The target is bacterial thioredoxin.

Target sequence: MTNEGEKEFPKSFNRLIKESDKPVLVDFFATWCKPCNAVSPTIKKLAKEYKGRILTIKIDIDVKRHVQSRYHVISVPTIMLFWKGEELLRISGAQSYEHYKEQIELHLPKE

Starting nanobody, numbered sequentially along the chain: EVQLVESGGGLVQAGGSLRLSCVASGITFGDYATAWYRQPPGNERDWVATIYPSLTDYADSVKGRFTVSRDNAKNTLYLQMNSLEPEDTATYYCWDFLDPIWGQGTLVTVSS

Predicted structure:
Amino acid sequence: MTNEGEKEFPKSFNRLIKESDKPVLVDFFATWCKPCNAVSPTIKKLAKEYKGRILTIKIDIDVKRHVQSRYHVISVPTIMLFWKGEELLRISGAQSYEHYKEQIELHLPKE
Amino acid sequence: EVQLVESGGGLVQAGGSLRLSCVASGITFGDYATAWYRQPPGNERDWVATIYPSLTDYADSVKGRFTVSRDNAKNTLYLQMNSLEPEDTATYYCWDFLDPIWGQGTLVTVSS
Repeated sequence: MTNEGEKEFPKSFNRLIKESDKPVLVDFFATWCKPCNAVSPTIKKLAKEYKGRILTIKIDIDVKRHVQSRYHVISVPTIMLFWKGEELLRISGAQSYEHYKEQIELHLPKE
Repeated sequence: EVQLVESGGGLVQAGGSLRLSCVASGITFGDYATAWYRQPPGNERDWVATIYPSLTDYADSVKGRFTVSRDNAKNTLYLQMNSLEPEDTATYYCWDFLDPIWGQGTLVTVSS
């Protein structure tokens, strides 16, 4: 069914969310999801812009099912921001760069 | 365009060591999360290790034997594999969590 490596990665991801020295922006996607593919350049632009302030990662929900289930990701794309183990932001659906950036800035913890 | 090219695989006897390399272009490893995965023959890909900017993590089956590292000047991710066992036989892939595409991988065969 699932292999040991796949079960162990959710533990590493949970540790990252709790222990990261920077907020973590997660793009939950699937390879079959056309809106995910369309928004990917936007997510990469944000990742580059926030280098050193936010760690950005993308998680394939079909590969990381325990992570998808743990964080209740029902649709893709879903973009979430985490800090100190807490969900600060959840945006469902592909959005404009400006919308993502505005929401991130509103919820980003103070320096 | 991001490209990831794995190398360093080969045939090795149990107890031996290999060092895998993954050279990236189009992305800078040091600022992002990168990982090693492996696919044993006839099985799904397994997570092996991840290096984040501020921490590293390993699958329990490889802890103490494998070490992930990176050289930002060469934009290269490494996997040092020691005390290899036949169960480590797999095609090894590097992975970038920002540009999630798979390369060809590098085959490691550990004979008993």

All structures and binding outcomes here are computed predictions, and none is measured.

## Mutant 1: P53M and A59K

This pair of CDR2 mutations is computed to be strongly unfavorable. In the parent, here the starting design, binder Pro53 packs against target Leu55, while binder Ala59 only grazes target Glu8. The mutant has no reliable pose. Losing proline's backbone constraint or crowding the interface with lysine could be responsible, but the effects cannot be separated.

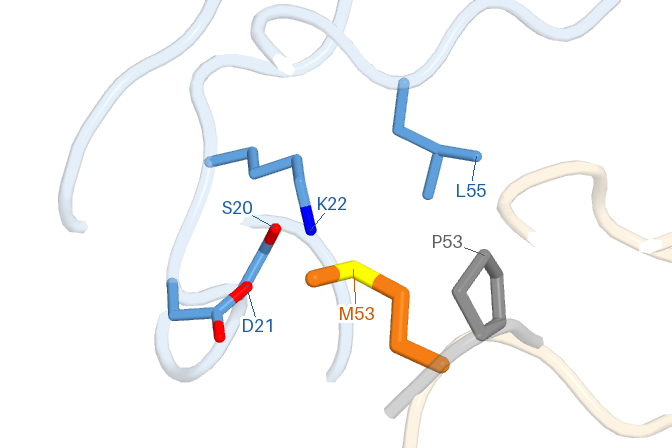
P53M near target Ser20, Asp21, Lys22 and Leu55, with the old side chain gray, the new one orange and target residues blue. Throughout, dashed lines are the polar contacts of just the one model drawn; only those that persist from model to model count as bonds in the text.

## Mutant 2: L98Y

L98Y, in CDR3, is also computed to be strongly unfavorable. Binder Leu98 lies against target Ala47, on a helix, and Thr56, on a strand. With tyrosine, the complex cannot be modelled confidently, which suggests that this space suits leucine better than a long, rigid ring with a polar tip.

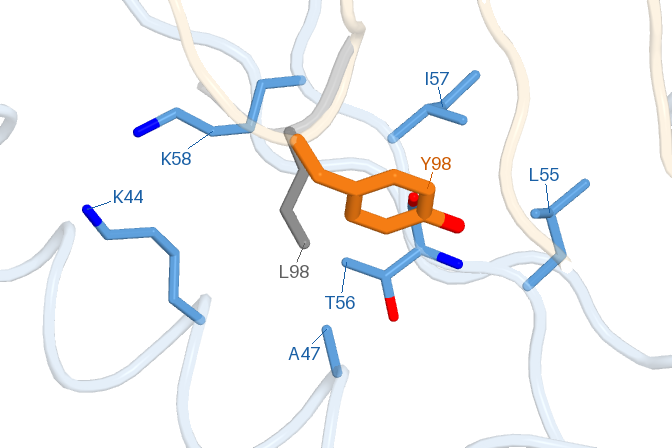
L98Y laid onto the parent's pose, near target Lys44, Ala47 and Thr56.

## Mutant 3: Y58N and L98F

Combining Y58N in CDR2 with L98F is computed to be highly unfavorable. The nanobody adopts a different pose, in which Phe98 rests on target Lys44 instead of Ala47 and Thr56. Binder residue 58 makes only glancing contact with target Glu8 before and after. A poor fit for rings at position 98 would agree with mutant 2, although Y58N may contribute.

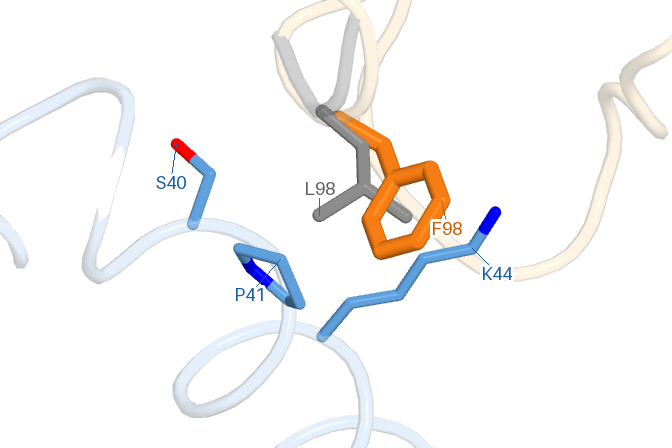
L98F with the parent laid onto the new pose, near target Ser40, Pro41 and Lys44.

## Mutant 4: D31R and Y58R

The computed effect of D31R in CDR1 together with Y58R is strongly unfavorable. Binder Asp31 packs against target Lys51 and forms a salt bridge with it, whereas binder Tyr58 hardly reaches the target. No dependable pose emerges for the mutant. Arg31 would bring a positive charge up to the lysine, a plausible cause, but it is not tested alone.

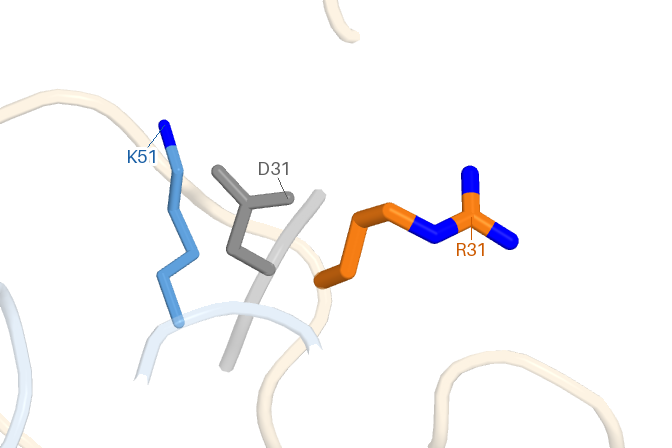
D31R laid onto the parent's pose, near target Lys51.

## Mutant 5: Y52W and D99E

Y52W in CDR2 with D99E in CDR3 is computed to be favorable. Binder Tyr52 packs against target Leu16 and hydrogen-bonds to Ser12. Trp52 keeps both interactions, adds a bond to the Ser12 backbone and extends its packing to target Phe9, Ser12, Phe13 and Ile57. The larger indole appears to cover a hydrophobic patch between helix and strand. Binder Glu99 retains the aspartate's packing and salt bridge with target Lys44.

Elsewhere, binder Asp46 gains a hydrogen bond to the target Gly5 backbone, and binder Thr56 loses its backbone bond to target Arg15. The contacts point toward tryptophan, though this mutant cannot apportion the gain. Both mutations are carried forward in the new parent.

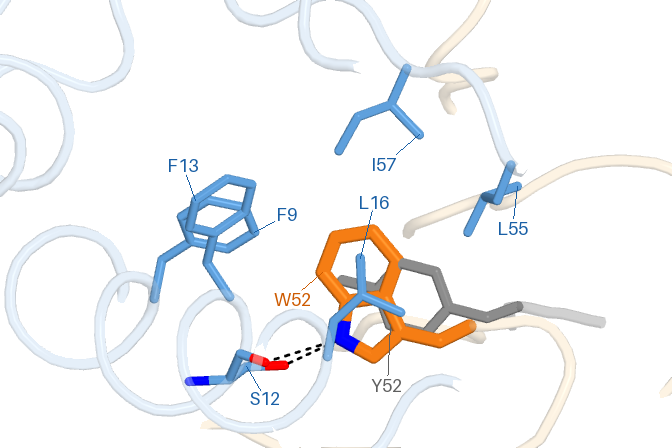
Y52W among target Phe9, Ser12, Phe13, Leu16 and Ile57.

## Mutant 6: L98I and E99M

These adjacent CDR3 mutations are computed to be very unfavorable. In the parent, Leu98 contacts target Ala47 and Thr56, and Glu99 pairs with target Lys44. The mutant cannot be placed with confidence. Methionine cannot form that salt bridge, and isoleucine branches closer to the backbone than leucine, so either could disturb the fit.

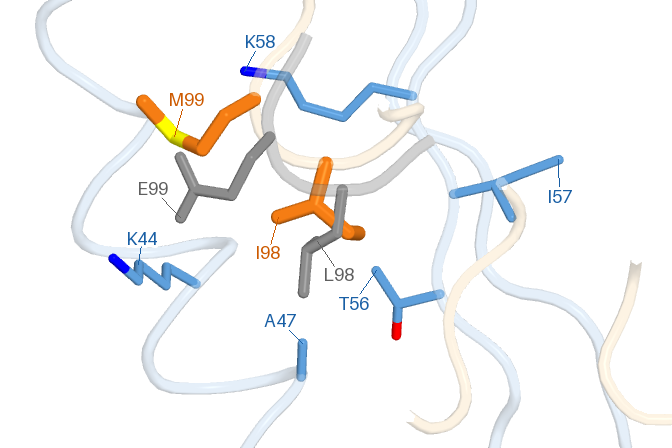
L98I and E99M near target Lys44, Ala47 and Thr56.

## Mutant 7: D57E

D57E, in CDR2, is computed to be neutral, and the parent is kept. Like the aspartate, binder Glu57 forms a salt bridge with target Arg15 and packs against Ser12, but the hydrogen bond to Ser12 and the packing on Arg15 disappear. The retained charge pair may matter more than side-chain length.

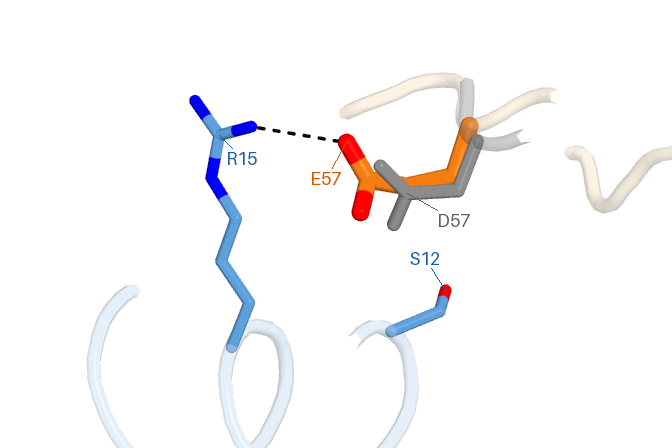
D57E beside target Ser12 and Arg15.

## Mutant 8: W52G

W52G is computed to be unfavorable. Binder Trp52 spans target Phe9, Ser12, Phe13, Leu16 and Ile57, whereas glycine makes no persistent contact. Binder Ser54 and Leu55 gain packing against target Asp21 and Leu16, respectively, but apparently cannot replace the ring. This single mutation shows that the tryptophan side chain contributes to predicted binding.

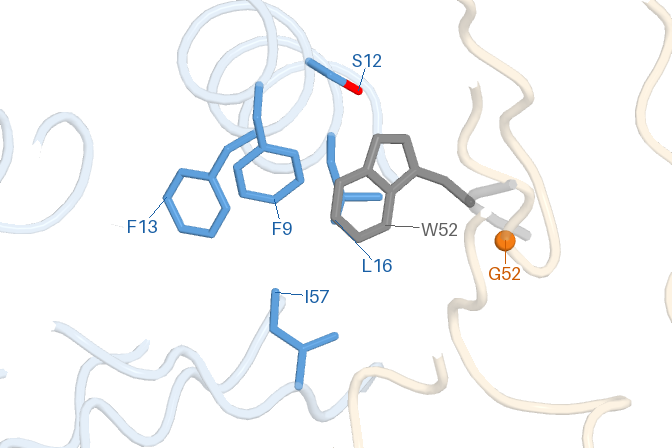
W52G near target Phe9, Ser12, Phe13, Leu16 and Ile57.

## Mutant 9: T50N and F97M

T50N in CDR2 with F97M in CDR3 is computed to be about neutral and is not retained. Binder Thr50 only brushes target Phe9 and Ser12, while Asn50 packs against the former and hydrogen-bonds to the latter. Binder Phe97 contacts target Phe9, Ile57 and Ile59. Met97 keeps only the Ile57 packing, along with the main-chain hydrogen bond to target Lys58.

Binder Glu99 gains a backbone bond to target Lys44, while binder Asp46 and Trp52 lose their bonds to the target backbone. Gains and losses may cancel.

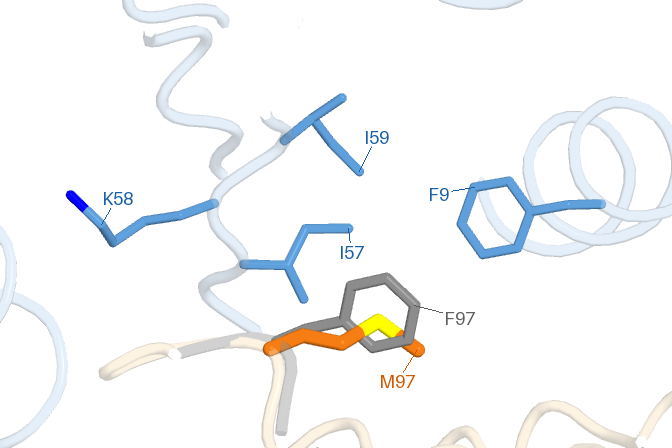
F97M near target Phe9, Ile57, Lys58 and Ile59.

## Mutant 10: F97H

Histidine at binder position 97, F97H, is computed to be unfavorable. It preserves packing against target Phe9 and Ile57 and the main-chain bond to Lys58, but misses Ile59. Binder Trp52 also loses its packing and backbone bond with target Ser12, and binder Asp57 no longer packs against target Arg15. The smaller, more polar ring probably suits this hydrophobic surface less well.

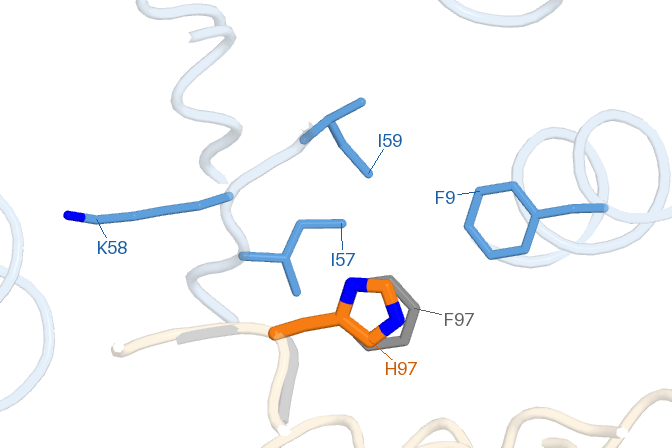
F97H near target Phe9, Ile57, Lys58 and Ile59.

## Mutant 11: F97Y

F97Y is computed to be favorable and is carried forward. Binder Tyr97 has the same partners as histidine, target Phe9, Ile57 and Lys58, so losing Ile59 cannot by itself explain the previous result. Trp52 again loses packing and its backbone bond with target Ser12.

The gains lie elsewhere: binder Leu55 packs against target Leu16, while binder Leu98 packs against target Lys44 and Glu99 adds a backbone bond to it. Tyrosine may seat CDR3 slightly differently, but its own contacts do not explain the improvement, and its hydroxyl shows no bond to the target.

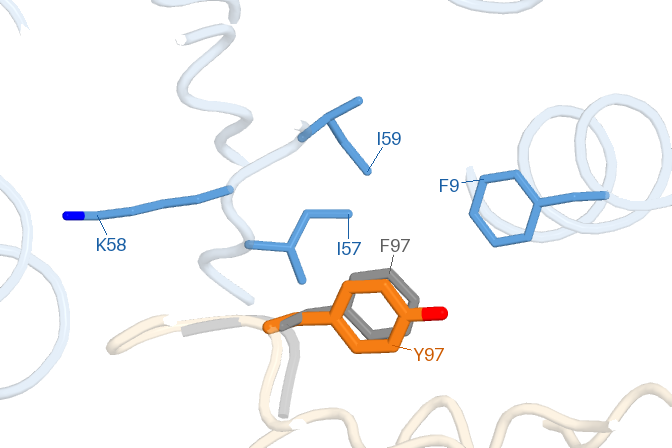
F97Y near target Phe9, Ile57, Lys58 and Ile59.

## Mutant 12: W52Y and Y97F

Restoring both starting residues is computed to be strongly unfavorable. Binder Phe97 regains target Ile59, but Tyr52 holds only target Ser12 and Leu16, giving up Phe9, Phe13 and Ile57. Backbone bonds from binder Trp47 to target Glu6 and from binder Glu99 to target Lys44 also disappear. This sequence differs from mutant 5 only at position 52 and falls further below the parent, supporting tryptophan as the main source of that earlier gain.

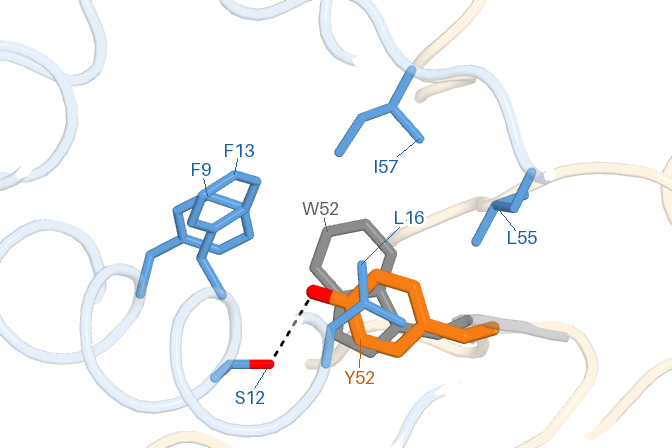
W52Y among target Phe9, Ser12, Phe13, Leu16 and Ile57.

## Mutant 13: L55I and E99D

The computed effect of L55I in CDR2 with E99D is neutral, so the parent stands. Binder Ile55 stays against target Arg15 and exchanges Leu16 for Glu19. Binder Asp99 keeps the salt bridge with target Lys44 and packs against it, but lacks the backbone bond. Both mutations preserve side-chain chemistry, which may be why the pair is tolerated.

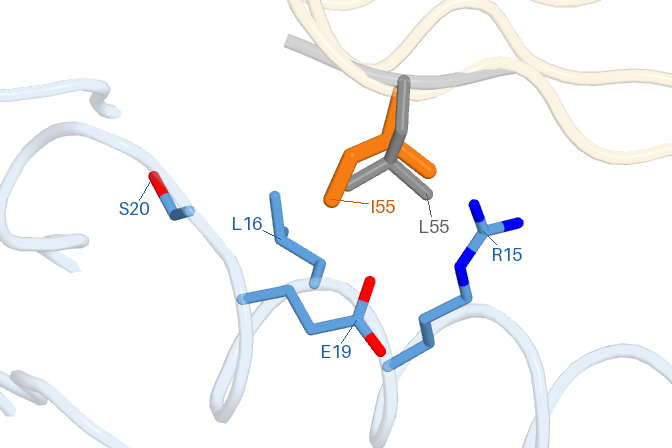
L55I near target Arg15, Leu16, Glu19 and Ser20.

## Mutant 14: L55N and Y97M

Together, L55N and Y97M are computed to be highly unfavorable. In the parent, binder Leu55 lies on target Arg15 and Leu16, and Tyr97 on target Phe9 and Ile57. The mutant yields no trustworthy pose. Met97 is tolerated in mutant 9, which casts suspicion on the polar Asn55, but that mutant also carries Asn50, so the cause remains open.

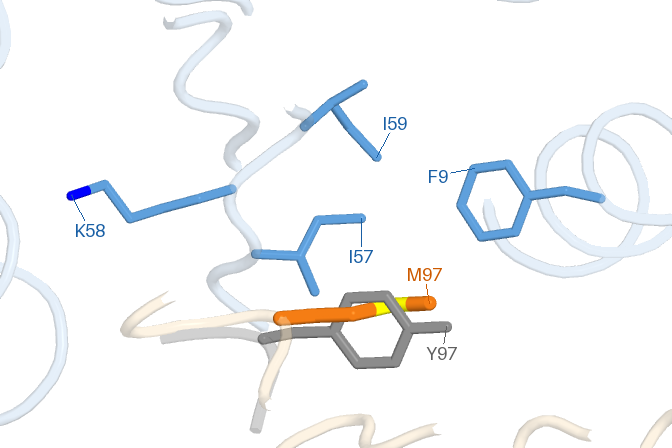
Y97M near target Phe9, Ile57, Lys58 and Ile59.

## Mutant 15: W52F and Y97H

This pair of aromatic exchanges is computed to be strongly unfavorable. Binder Phe52 touches only target Leu16 and cannot hydrogen-bond to Ser12. Binder His97 keeps the tyrosine's contacts and adds another bond to the target Lys58 backbone, while framework Asp46 loses contacts with target Asn3, Gly5 and Glu6. The extra bond apparently cannot offset these losses, and earlier mutants suggest that both mutations carry a cost.

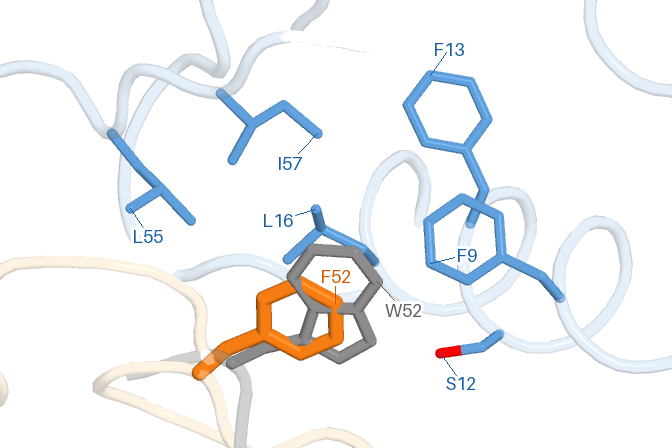
W52F among target Phe9, Ser12, Phe13, Leu16 and Ile57.

## Mutant 16: Y97R

Y97R alone is computed to be very unfavorable. The parent's ring packs against target Phe9 and Ile57, and its backbone bonds to Lys58. With arginine, no pose is predicted reliably. A positive charge is probably hard to accommodate on this hydrophobic surface, particularly near a lysine.

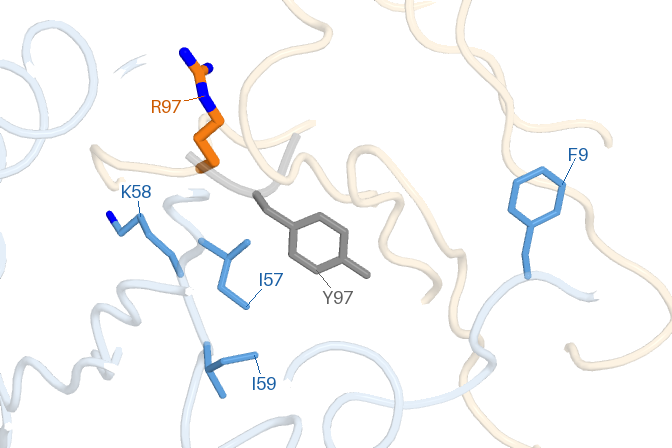
Y97R near target Phe9, Ile57, Lys58 and Ile59.

## Mutant 17: A59Y

A59Y, in CDR2, is computed to be strongly unfavorable. Binder Ala59 skims target Gly5 and Glu8, and tyrosine merely grazes target Lys7. Nearby, framework Trp47 and Asp60 lose their backbone bonds to target Glu6 and Glu8, respectively. Although binder Asp46 also moves away from the like-charged Glu6, the bulky ring seems to push the framework off this helix without adding useful packing.

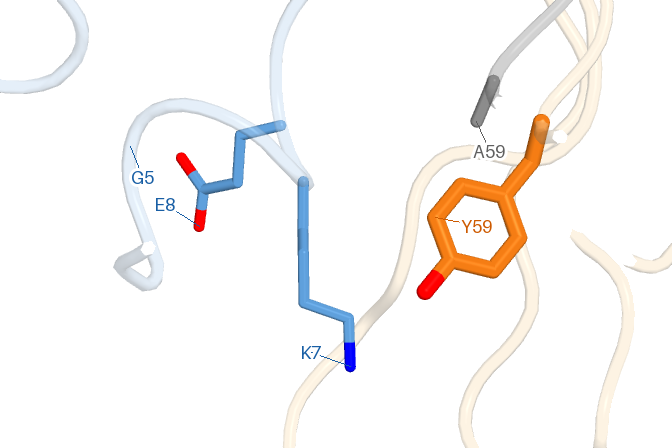
A59Y near target Gly5, Lys7 and Glu8.

## Mutant 18: P53S and P100G

Replacing these prolines in CDR2 and CDR3 is computed to be highly unfavorable. Binder Ser53 trades packing against target Leu55 for a hydrogen bond to target Lys22, and Gly100 loses the proline's contact with target Phe29. Binder Leu55 and Thr56 gain contacts with target Glu19 and Arg15, but framework Asp46 lets go of target Asn3 and Gly5. Lost packing and looser loops are both plausible causes, and neither mutation is isolated.

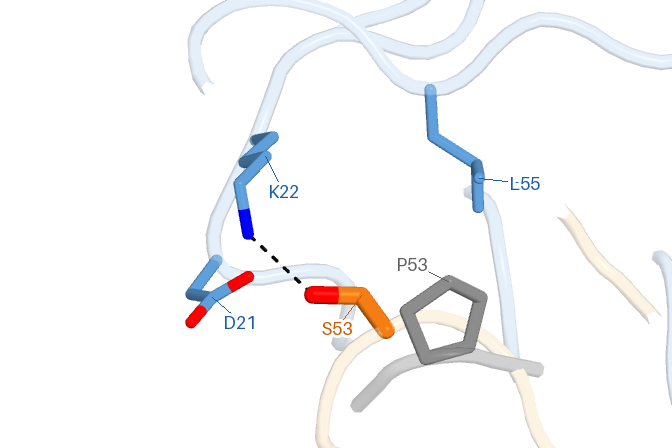
P53S near target Asp21, Lys22 and Leu55.

## The resulting design

The best design is mutant 11, which carries Y52W, F97Y and D99E. Relative to the starting nanobody it is computed to be strongly favorable, and its interface is predicted with confidence.

Final sequence: EVQLVESGGGLVQAGGSLRLSCVASGITFGDYATAWYRQPPGNERDWVATIWPSLTDYADSVKGRFTVSRDNAKNTLYLQMNSLEPEDTATYYCWDYLEPIWGQGTLVTVSS

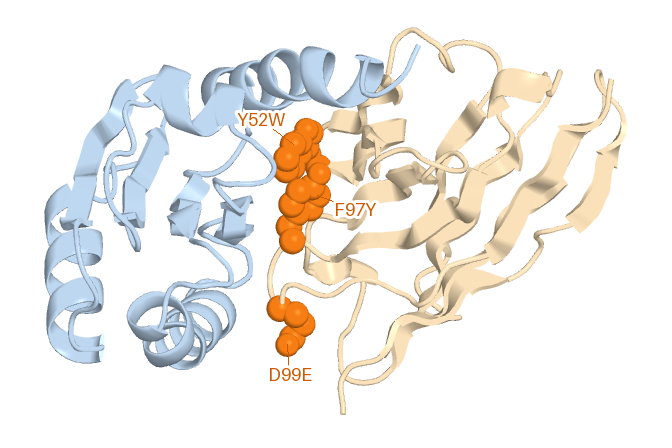
The final complex, with the target pale blue, the binder pale orange and the Y52W, F97Y and D99E side chains as orange spheres.

## What the predictions favor

The predictions favor a binder that covers the hydrophobic surface around target Phe9 and Ile57. Tryptophan at binder position 52 does this while reaching target Phe13 and Leu16 and hydrogen-bonding to Ser12. At position 97, tyrosine is preferred, followed by phenylalanine, with the backbone bonded to target Lys58. Leucine is favored at 98, against target Ala47 and Thr56.

Around this core, the models favor acidic residues at binder positions 57 and 99, facing target Arg15 and Lys44, and appear to accept either aspartate or glutamate. An aliphatic residue at binder 55, Asp31 beside target Lys51, and prolines at 53 and 100 are worth keeping, although the evidence comes from paired mutations. Alanine at 59 appears to leave room for framework Asp46, Trp47 and Asp60 to meet the target's N-terminal helix.

The predictions argue against shrinking residue 52, placing histidine or arginine at 97, introducing rings at 98 and adding bulk at 59.